# Mutating a minibinder against a single-stranded DNA-binding protein

The target is a single-stranded DNA-binding protein BPT7 domain-containing protein, possibly just one domain of it.

Target sequence: MRNKIFTTPKGVAWYPHLRTPETFEGSEIGYTIKVMFDTETALKFQQHLEAELEKAKAAFPGKNFKNPFLGASEDNDGNLMFKFKANTSFKTKAGDIIHRTIPIYDSTGKPLDEKADIGTGSVVRVAYSIFPYYKSAQTNGLSLRLEAVQVIEYKAPYSKDAESYGFGTEEGGYVADEDNNSDLFPPDEVAADEGADF

Starting binder, 84 residues: DEEELSEQYKRIFRLMMKPFKKYIKYRKLIEKNDGEVSPEIKQKFYRYQDIYLDLFFKYFPYFDNDDFEDGFNDLFDYFFDKYQ

Predicted complex (target, then binder):
Amino acid sequence: MRNKIFTTPKGVAWYPHLRTPETFEGSEIGYTIKVMFDTETALKFQQHLEAELEKAKAAFPGKNFKNPFLGASEDNDGNLMFKFKANTSFKTKAGDIIHRTIPIYDSTGKPLDEKADIGTGSVVRVAYSIFPYYKSAQTNGLSLRLEAVQVIEYKAPYSKDAESYGFGTEEGGYVADEDNNSDLFPPDEVAADEGADF
Amino acid sequence: DEEELSEQYKRIFRLMMKPFKKYIKYRKLIEKNDGEVSPEIKQKFYRYQDIYLDLFFKYFPYFDNDDFEDGFNDLFDYFFDKYQ
Repeated sequence: MRNKIFTTPKGVAWYPHLRTPETFEGSEIGYTIKVMFDTETALKFQQHLEAELEKAKAAFPGKNFKNPFLGASEDNDGNLMFKFKANTSFKTKAGDIIHRTIPIYDSTGKPLDEKADIGTGSVVRVAYSIFPYYKSAQTNGLSLRLEAVQVIEYKAPYSKDAESYGFGTEEGGYVADEDNNSDLFPPDEVAADEGADF
Repeated sequence: DEEELSEQYKRIFRLMMKPFKKYIKYRKLIEKNDGEVSPEIKQKFYRYQDIYLDLFFKYFPYFDNDDFEDGFNDLFDYFFDKYQ
């Protein structure tokens, strides 16, 4: 049976990992995004999640949800954020591994290229499903399953190039020779490689 | 076969234990102080909560008691139950 799909209000994306999965100590976690709302919107969104948990409790008779996880966290200033996660793949009952991608749409609902990405500060809406769970007093609540993202206002993702480290252009500085790594051999045979690292 | 599956679960649970212990440590600290803790303590709590749950749902994405053997639940409780 398909889970119901919900859509968030507009909010600000924090540390989206929609193309390159989030990792922890070398372990792949999955596709993730946190969304921050203004205070009034965040409280209404939390009330919505609390209502969904109350509906789900019928499937967990006798279970006492002590401090259930509802996806919420705070930034350093106390602003509420909500986390949405999807695994990069899942295993079917037949044993097949299905890899997934997170669809991203523009403000008009048109899909973006599969390689397109967004950065922190983008204004978004998130399509998600809710997976209620109870394993123990310490592991219970709602898992907010990331389904898709709509970008209302775009911010470019953080880049790991020279600009991302604050490196600019310095005039008169060292400029690497394209042939620098090819060594001193004649160019006619052994130096013809792509890397120019000779 | 059943012994190999049990060892696989043990490896997964050992991986999860470090973030889980930290998650519980900071959760209890926040509860003890009625939420009145430094922002650094709150951020550590959220960090380890995220890591623990991300690992839990990476390996058990559709947790359902009907789909898990009694051995899984006993083993999970062995690793995590003392932190109730």

The site combines target strands, carrying Phe24, Glu74 and Phe131, with loops, carrying Phe69, Tyr133, Lys135 and Gln138. The binder's second helix makes most of the contacts. All structures and binding outcomes here are computed predictions, not measurements.

Mutations are always in the binder. Each mutant is compared with the reference, the best design so far.

## Tyr46 to Ala, Ile51 to Val

Q: Tyr46 lies against target Ser73 and Glu74, and Ile51 against target Phe24. What happens when both shrink?

A: The mutant ranks far lower. Val51 still reaches Phe24, but Ala46 only grazes its partners, so the missing ring is the likelier cause.

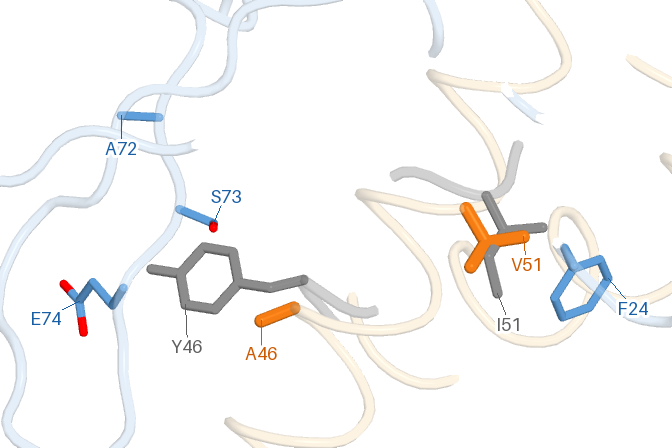
Tyr46 to Ala and Ile51 to Val near target Phe24, Ser73 and Glu74, with old side chains gray, new ones orange and target residues blue. Here and below, any dashes link polar atoms that lie close in one sampled model; the text counts only contacts that most of the models share.

## Arg27 to Lys, Tyr46 to Leu

Q: Arg27 hydrogen-bonds to target Gln138, and Tyr46 covers target Ser73 and Glu74. How do lysine and leucine compare?

A: They score far below the reference. Lys27 still bonds to Gln138, while Leu46 loses Ser73 and the binder shifts. Leucine may fit this strand less well than a flat ring.

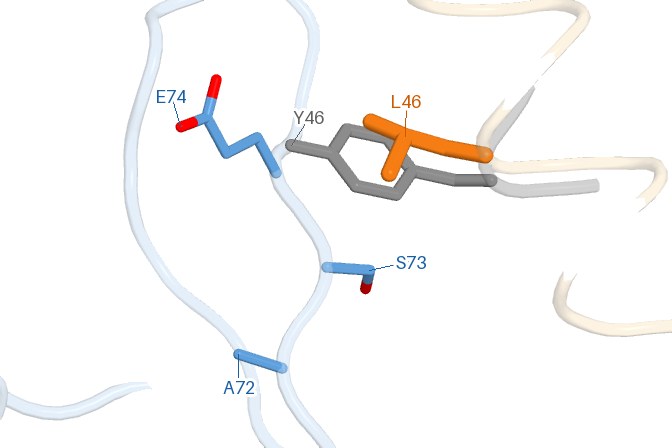
Tyr46 to Leu beside target Ala72, Ser73 and Glu74.

## Gln43 to Arg, Phe57 to Ser

Q: Gln43 bonds to the backbone of target Glu74, and Phe57 rests on target Phe131, Tyr133 and Ser143. What does this pair do?

A: It is predicted to destabilize the complex. Arg43 finds no lasting partner. Ser57 bonds to target Lys85, probably poor compensation for the lost aromatic packing.

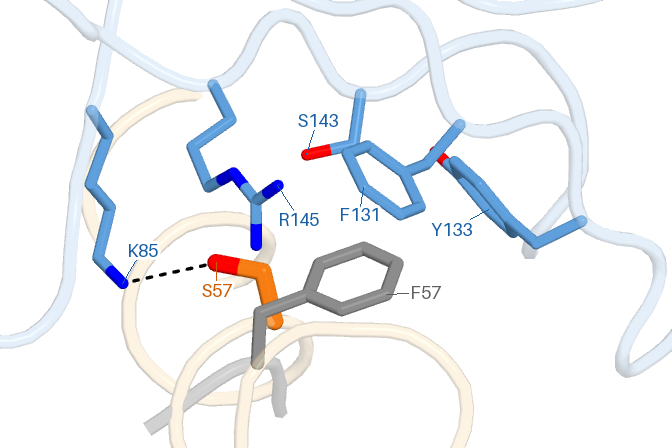
Phe57 to Ser among target Lys85, Phe131, Tyr133 and Ser143.

## Leu53 to Lys, Phe72 to Ile

Q: Leu53 contacts target Phe69, while Phe72 only brushes target Lys135. How does the mutant fare?

A: It ranks far lower, and no reliable binding arrangement emerges. Burying a charge at 53 could be costly, though Ile72 might also disturb the binder's fold.

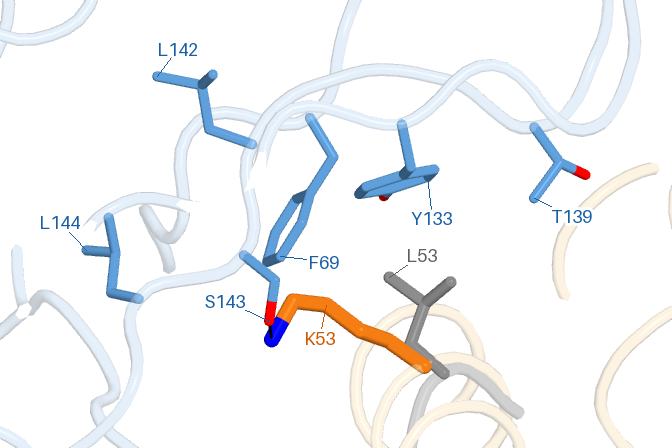
Leu53 to Lys near target Phe69, Tyr133 and Thr139.

## Lys42 to Met, Phe57 to Asn

Q: Lys42 forms a salt bridge with target Glu74, and Phe57 meets target Phe131, Tyr133 and Ser143. What follows from replacing both?

A: The complex is predicted to be strongly destabilized. Uncharged Met42 loses the bridge, Asn57 keeps only Tyr133, and the binder moves. Either loss could be responsible.

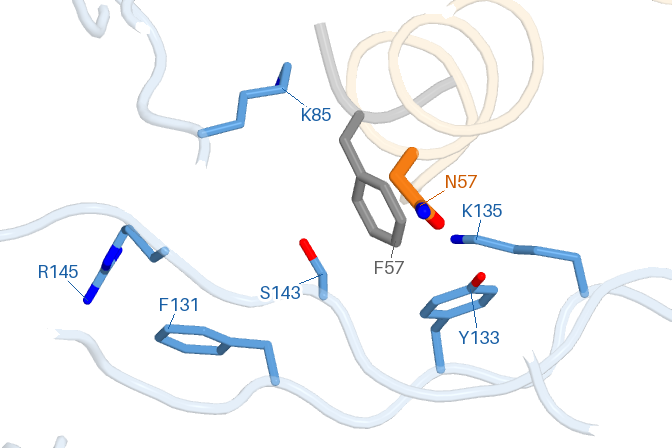
Phe57 to Asn near target Phe131, Tyr133 and Ser143.

## Glu31 to His, Leu53 to Phe

Q: Glu31 skims target Asn67, and Leu53 leans on target Phe69. What do two new rings bring?

A: The ranking is about the same, so the reference stays. His31 makes no stable contact, while Phe53 adds target Tyr133 and Thr139. Losses elsewhere, including binder Tyr23's bond to target Gln138, may offset that packing.

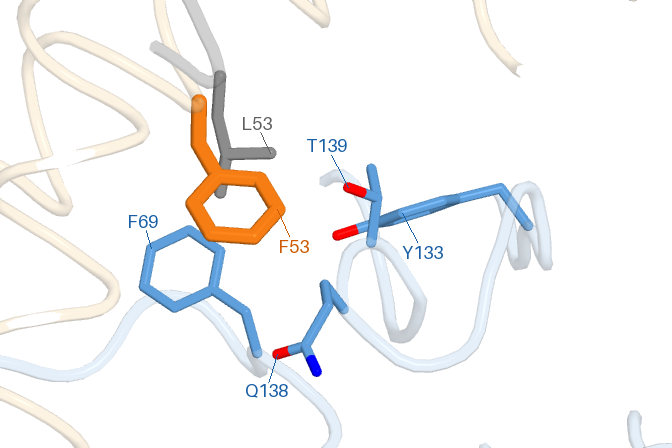
Leu53 to Phe among target Phe69, Tyr133 and Thr139.

## Ile51 to Lys, Pro61 to Asp

Q: Ile51 touches target Phe24, and Pro61's backbone bonds to target Arg145. What is the effect of charging both positions?

A: The mutant scores level with the reference and is not adopted. Lys51 still meets Phe24, presumably through its hydrocarbon stem. Asp61 gains a salt bridge to Arg145, but the binder shifts and its Lys18 loses one to target Glu25.

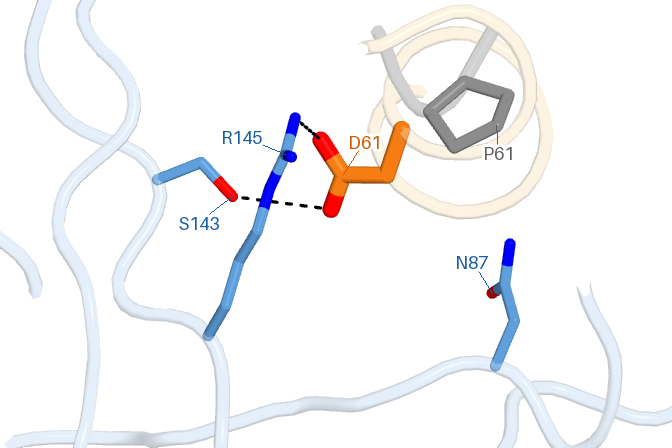
Pro61 to Asp beside target Arg145.

## Gln43 to Met, Phe72 to Lys

Q: Gln43 bonds to target Glu74's backbone, and Phe72 hardly reaches target Lys135. Where does this mutant rank?

A: It ranks lower. Met43 trades the hydrogen bond for packing against target Asp75 and Asn76, and Lys72 has no steady partner. The lost bond or a less stable binder could explain it.

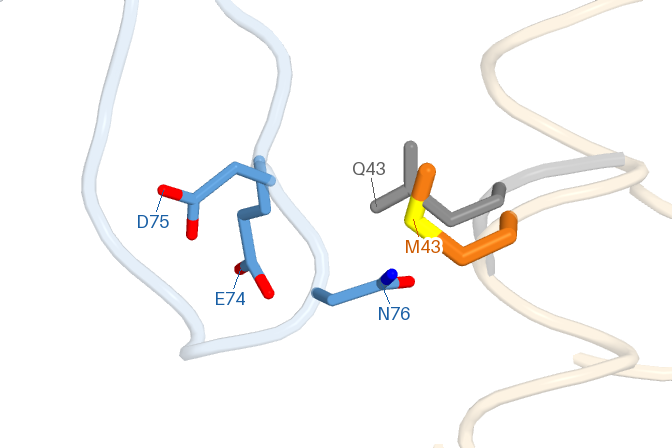
Gln43 to Met beside target Glu74, Asp75 and Asn76.

## Gln49 to Phe, Phe57 to Ser

Q: Gln49 sits on target Phe69, and Phe57 on target Phe131, Tyr133 and Ser143. What if one gains a ring and the other loses it?

A: The result scores far below the reference, without a trustworthy placement on the target. Removing Phe57 again looks costly, though Phe49 may contribute.

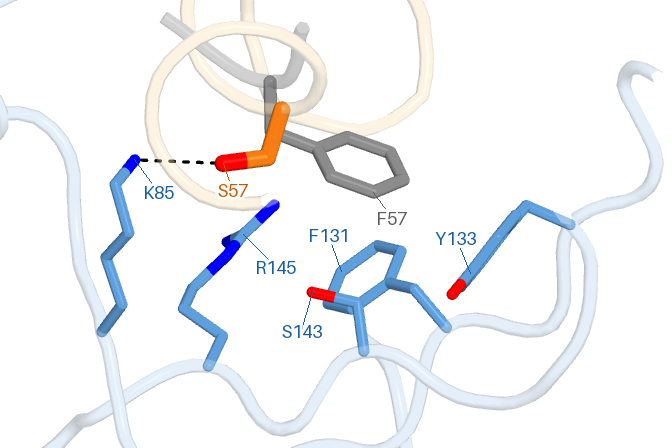
Phe57 to Ser near target Phe131, Tyr133 and Ser143.

## Glu31 to Arg, Phe76 to Ile

Q: Glu31 lies just within reach of target Asn67, and binder Phe76 presses on target Lys135. What do these mutations do?

A: Together they are predicted to destabilize the complex. Arg31 only grazes target Asn67 and Gln138, and Ile76 loses Lys135. A ring probably supports the lysine's long stem better.

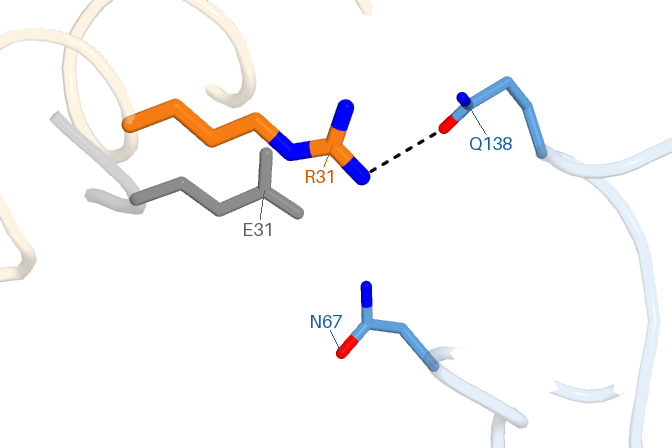
Glu31 to Arg near target Asn67 and Gln138.

## Tyr46 to His, Phe56 to Val

Q: Tyr46 covers target Ser73 and Glu74, and Phe56 contacts target Lys135 and Thr139. How do smaller side chains fare?

A: They rank far lower. His46 keeps both partners and bonds to Glu74's backbone, but Val56 scarcely reaches Lys135. Binder Phe76 and Asp77 also lose that lysine, suggesting that Phe56 helps organize this patch.

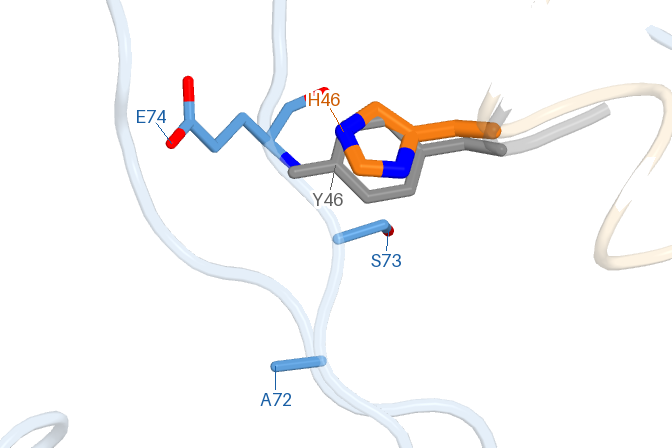
Tyr46 to His beside target Ser73 and Glu74.

## Gln49 to Tyr, Leu53 to Tyr

Q: Gln49 and Leu53 both rest on target Phe69. What happens with two tyrosines?

A: The mutant scores below the reference. Both keep Phe69, and Tyr53 adds target Tyr133 and Thr139, plus backbone bonds to target Gln138 and Asn140. These contacts do not explain the decline.

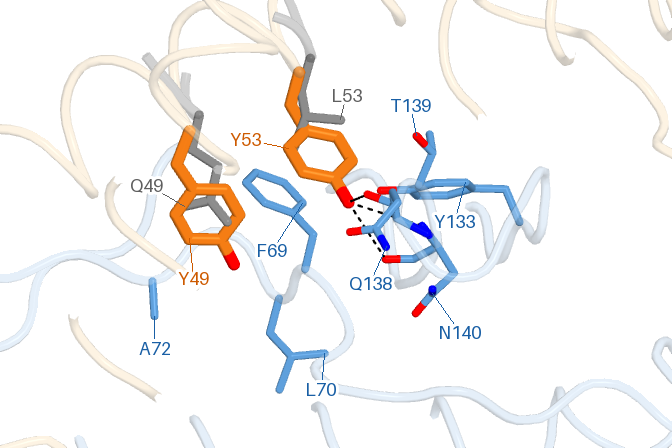
Gln49 to Tyr and Leu53 to Tyr around target Phe69, Tyr133 and Thr139.

## Arg27 to Leu, Lys58 to Ser

Q: Arg27 bonds to target Gln138, while Lys58 lies along target Glu28 and bonds to its backbone. What does removing both charges do?

A: The ranking hardly moves, and the reference stands. Leu27 loses its bond, while Ser58 bonds to target Glu28, Ile29, Lys85 and Asn87. These changes may cancel.

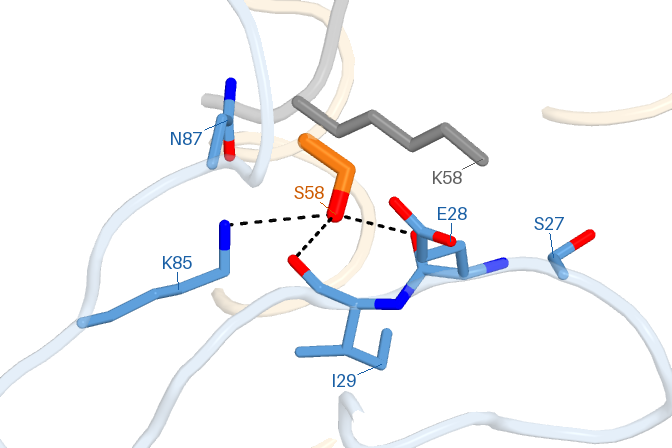
Lys58 to Ser among target Glu28, Ile29, Lys85 and Asn87.

## Leu53 to Phe, Lys58 to Val

Q: Leu53 touches target Phe69, and Lys58 engages target Glu28. How does this combination rank?

A: It ranks higher and becomes the reference, carrying both mutations forward. The binder shifts, Phe53 spans target Phe69, Tyr133 and Thr139, and Val58 gives up Glu28 while its backbone bonds to target Asn87. Phe53 brought no gain alongside His31, so the benefit may depend on the pairing.

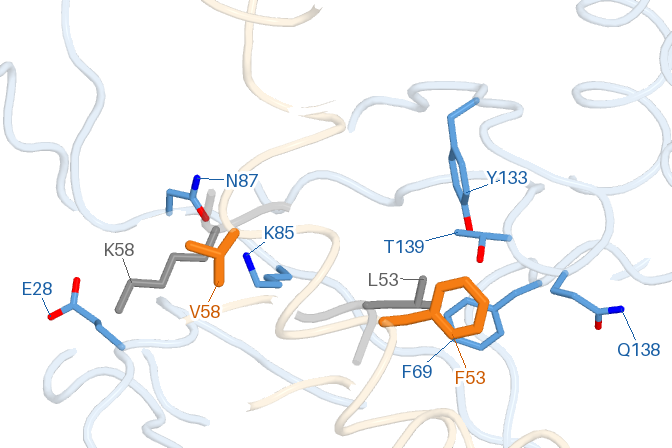
Leu53 to Phe and Lys58 to Val with target Glu28, Phe69, Asn87, Tyr133 and Thr139.

## Tyr46 to Trp, Phe56 to Tyr

Q: Tyr46 now bonds to target Glu74 besides covering it and Ser73. Phe56 meets target Tyr133, Lys135 and Thr139. What do larger aromatics do?

A: They score far below the reference. Trp46 adds target Ala72 but loses the hydrogen bond, while Tyr56 keeps the same partners. The binder shifts and its Phe57 leaves target Phe69 and Lys85, perhaps because the added bulk fits poorly.

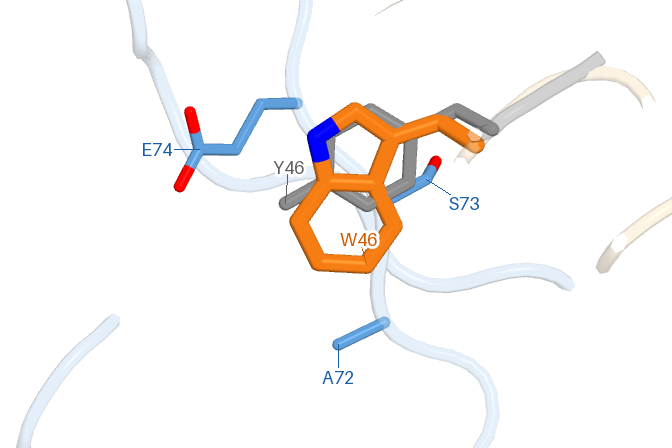
Tyr46 to Trp beside target Ala72, Ser73 and Glu74.

## Phe60 to Gln, Tyr62 to Gln

Q: In the binder's loop, Phe60 touches target Tyr133 and Lys135. Tyr62 meets target Asn87 and Arg145 and bonds to target Lys85's backbone. How do two glutamines compare?

A: They are predicted to stabilize the complex, giving a new reference. Gln60 bonds to target Ser143 and Arg145. Gln62 rests on target Phe90, and its backbone bonds to Arg145. Flexible amides seem to suit this polar patch, though neither is tested alone.

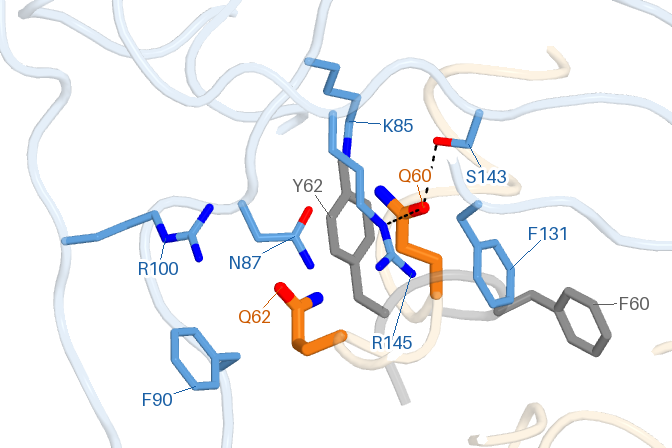
Phe60 to Gln and Tyr62 to Gln near target Phe90, Ser143 and Arg145.

## What this target wants

The best design carries Leu53 to Phe, Lys58 to Val, Phe60 to Gln and Tyr62 to Gln. It ranks above the start, with a confidently predicted interface.

Final sequence: DEEELSEQYKRIFRLMMKPFKKYIKYRKLIEKNDGEVSPEIKQKFYRYQDIYFDLFFVYQPQFDNDDFEDGFNDLFDYFFDKYQ

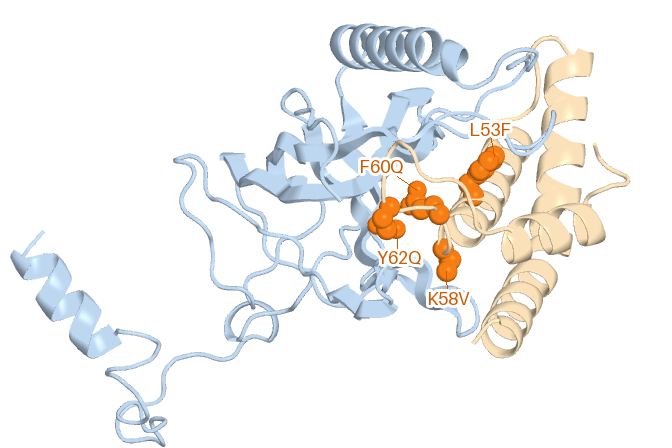
The final complex, with the target pale blue, the binder pale orange and the mutated side chains as orange spheres.

Mutations come in pairs, so individual preferences are inferences. The predictions favor an aromatic core on the binder's second helix: Tyr46 over target Ser73 and Glu74, and Phe53, Phe56 and Phe57 around target Tyr133. Binder Phe76 supports target Lys135.

Around that core, they favor keeping binder Lys42 and Gln43 for polar bonds to target Glu74, with valine at 58 and glutamines at 60 and 62 facing target Arg145. Binder position 51 appears more tolerant.

The mutants that rank lower suggest avoiding any replacement tried at 46 or 56, small polar residues at 57, lysine at 53, aromatics at 49 and removal of the rings at 72 or 76. Extra contacts alone do not ensure better predicted binding.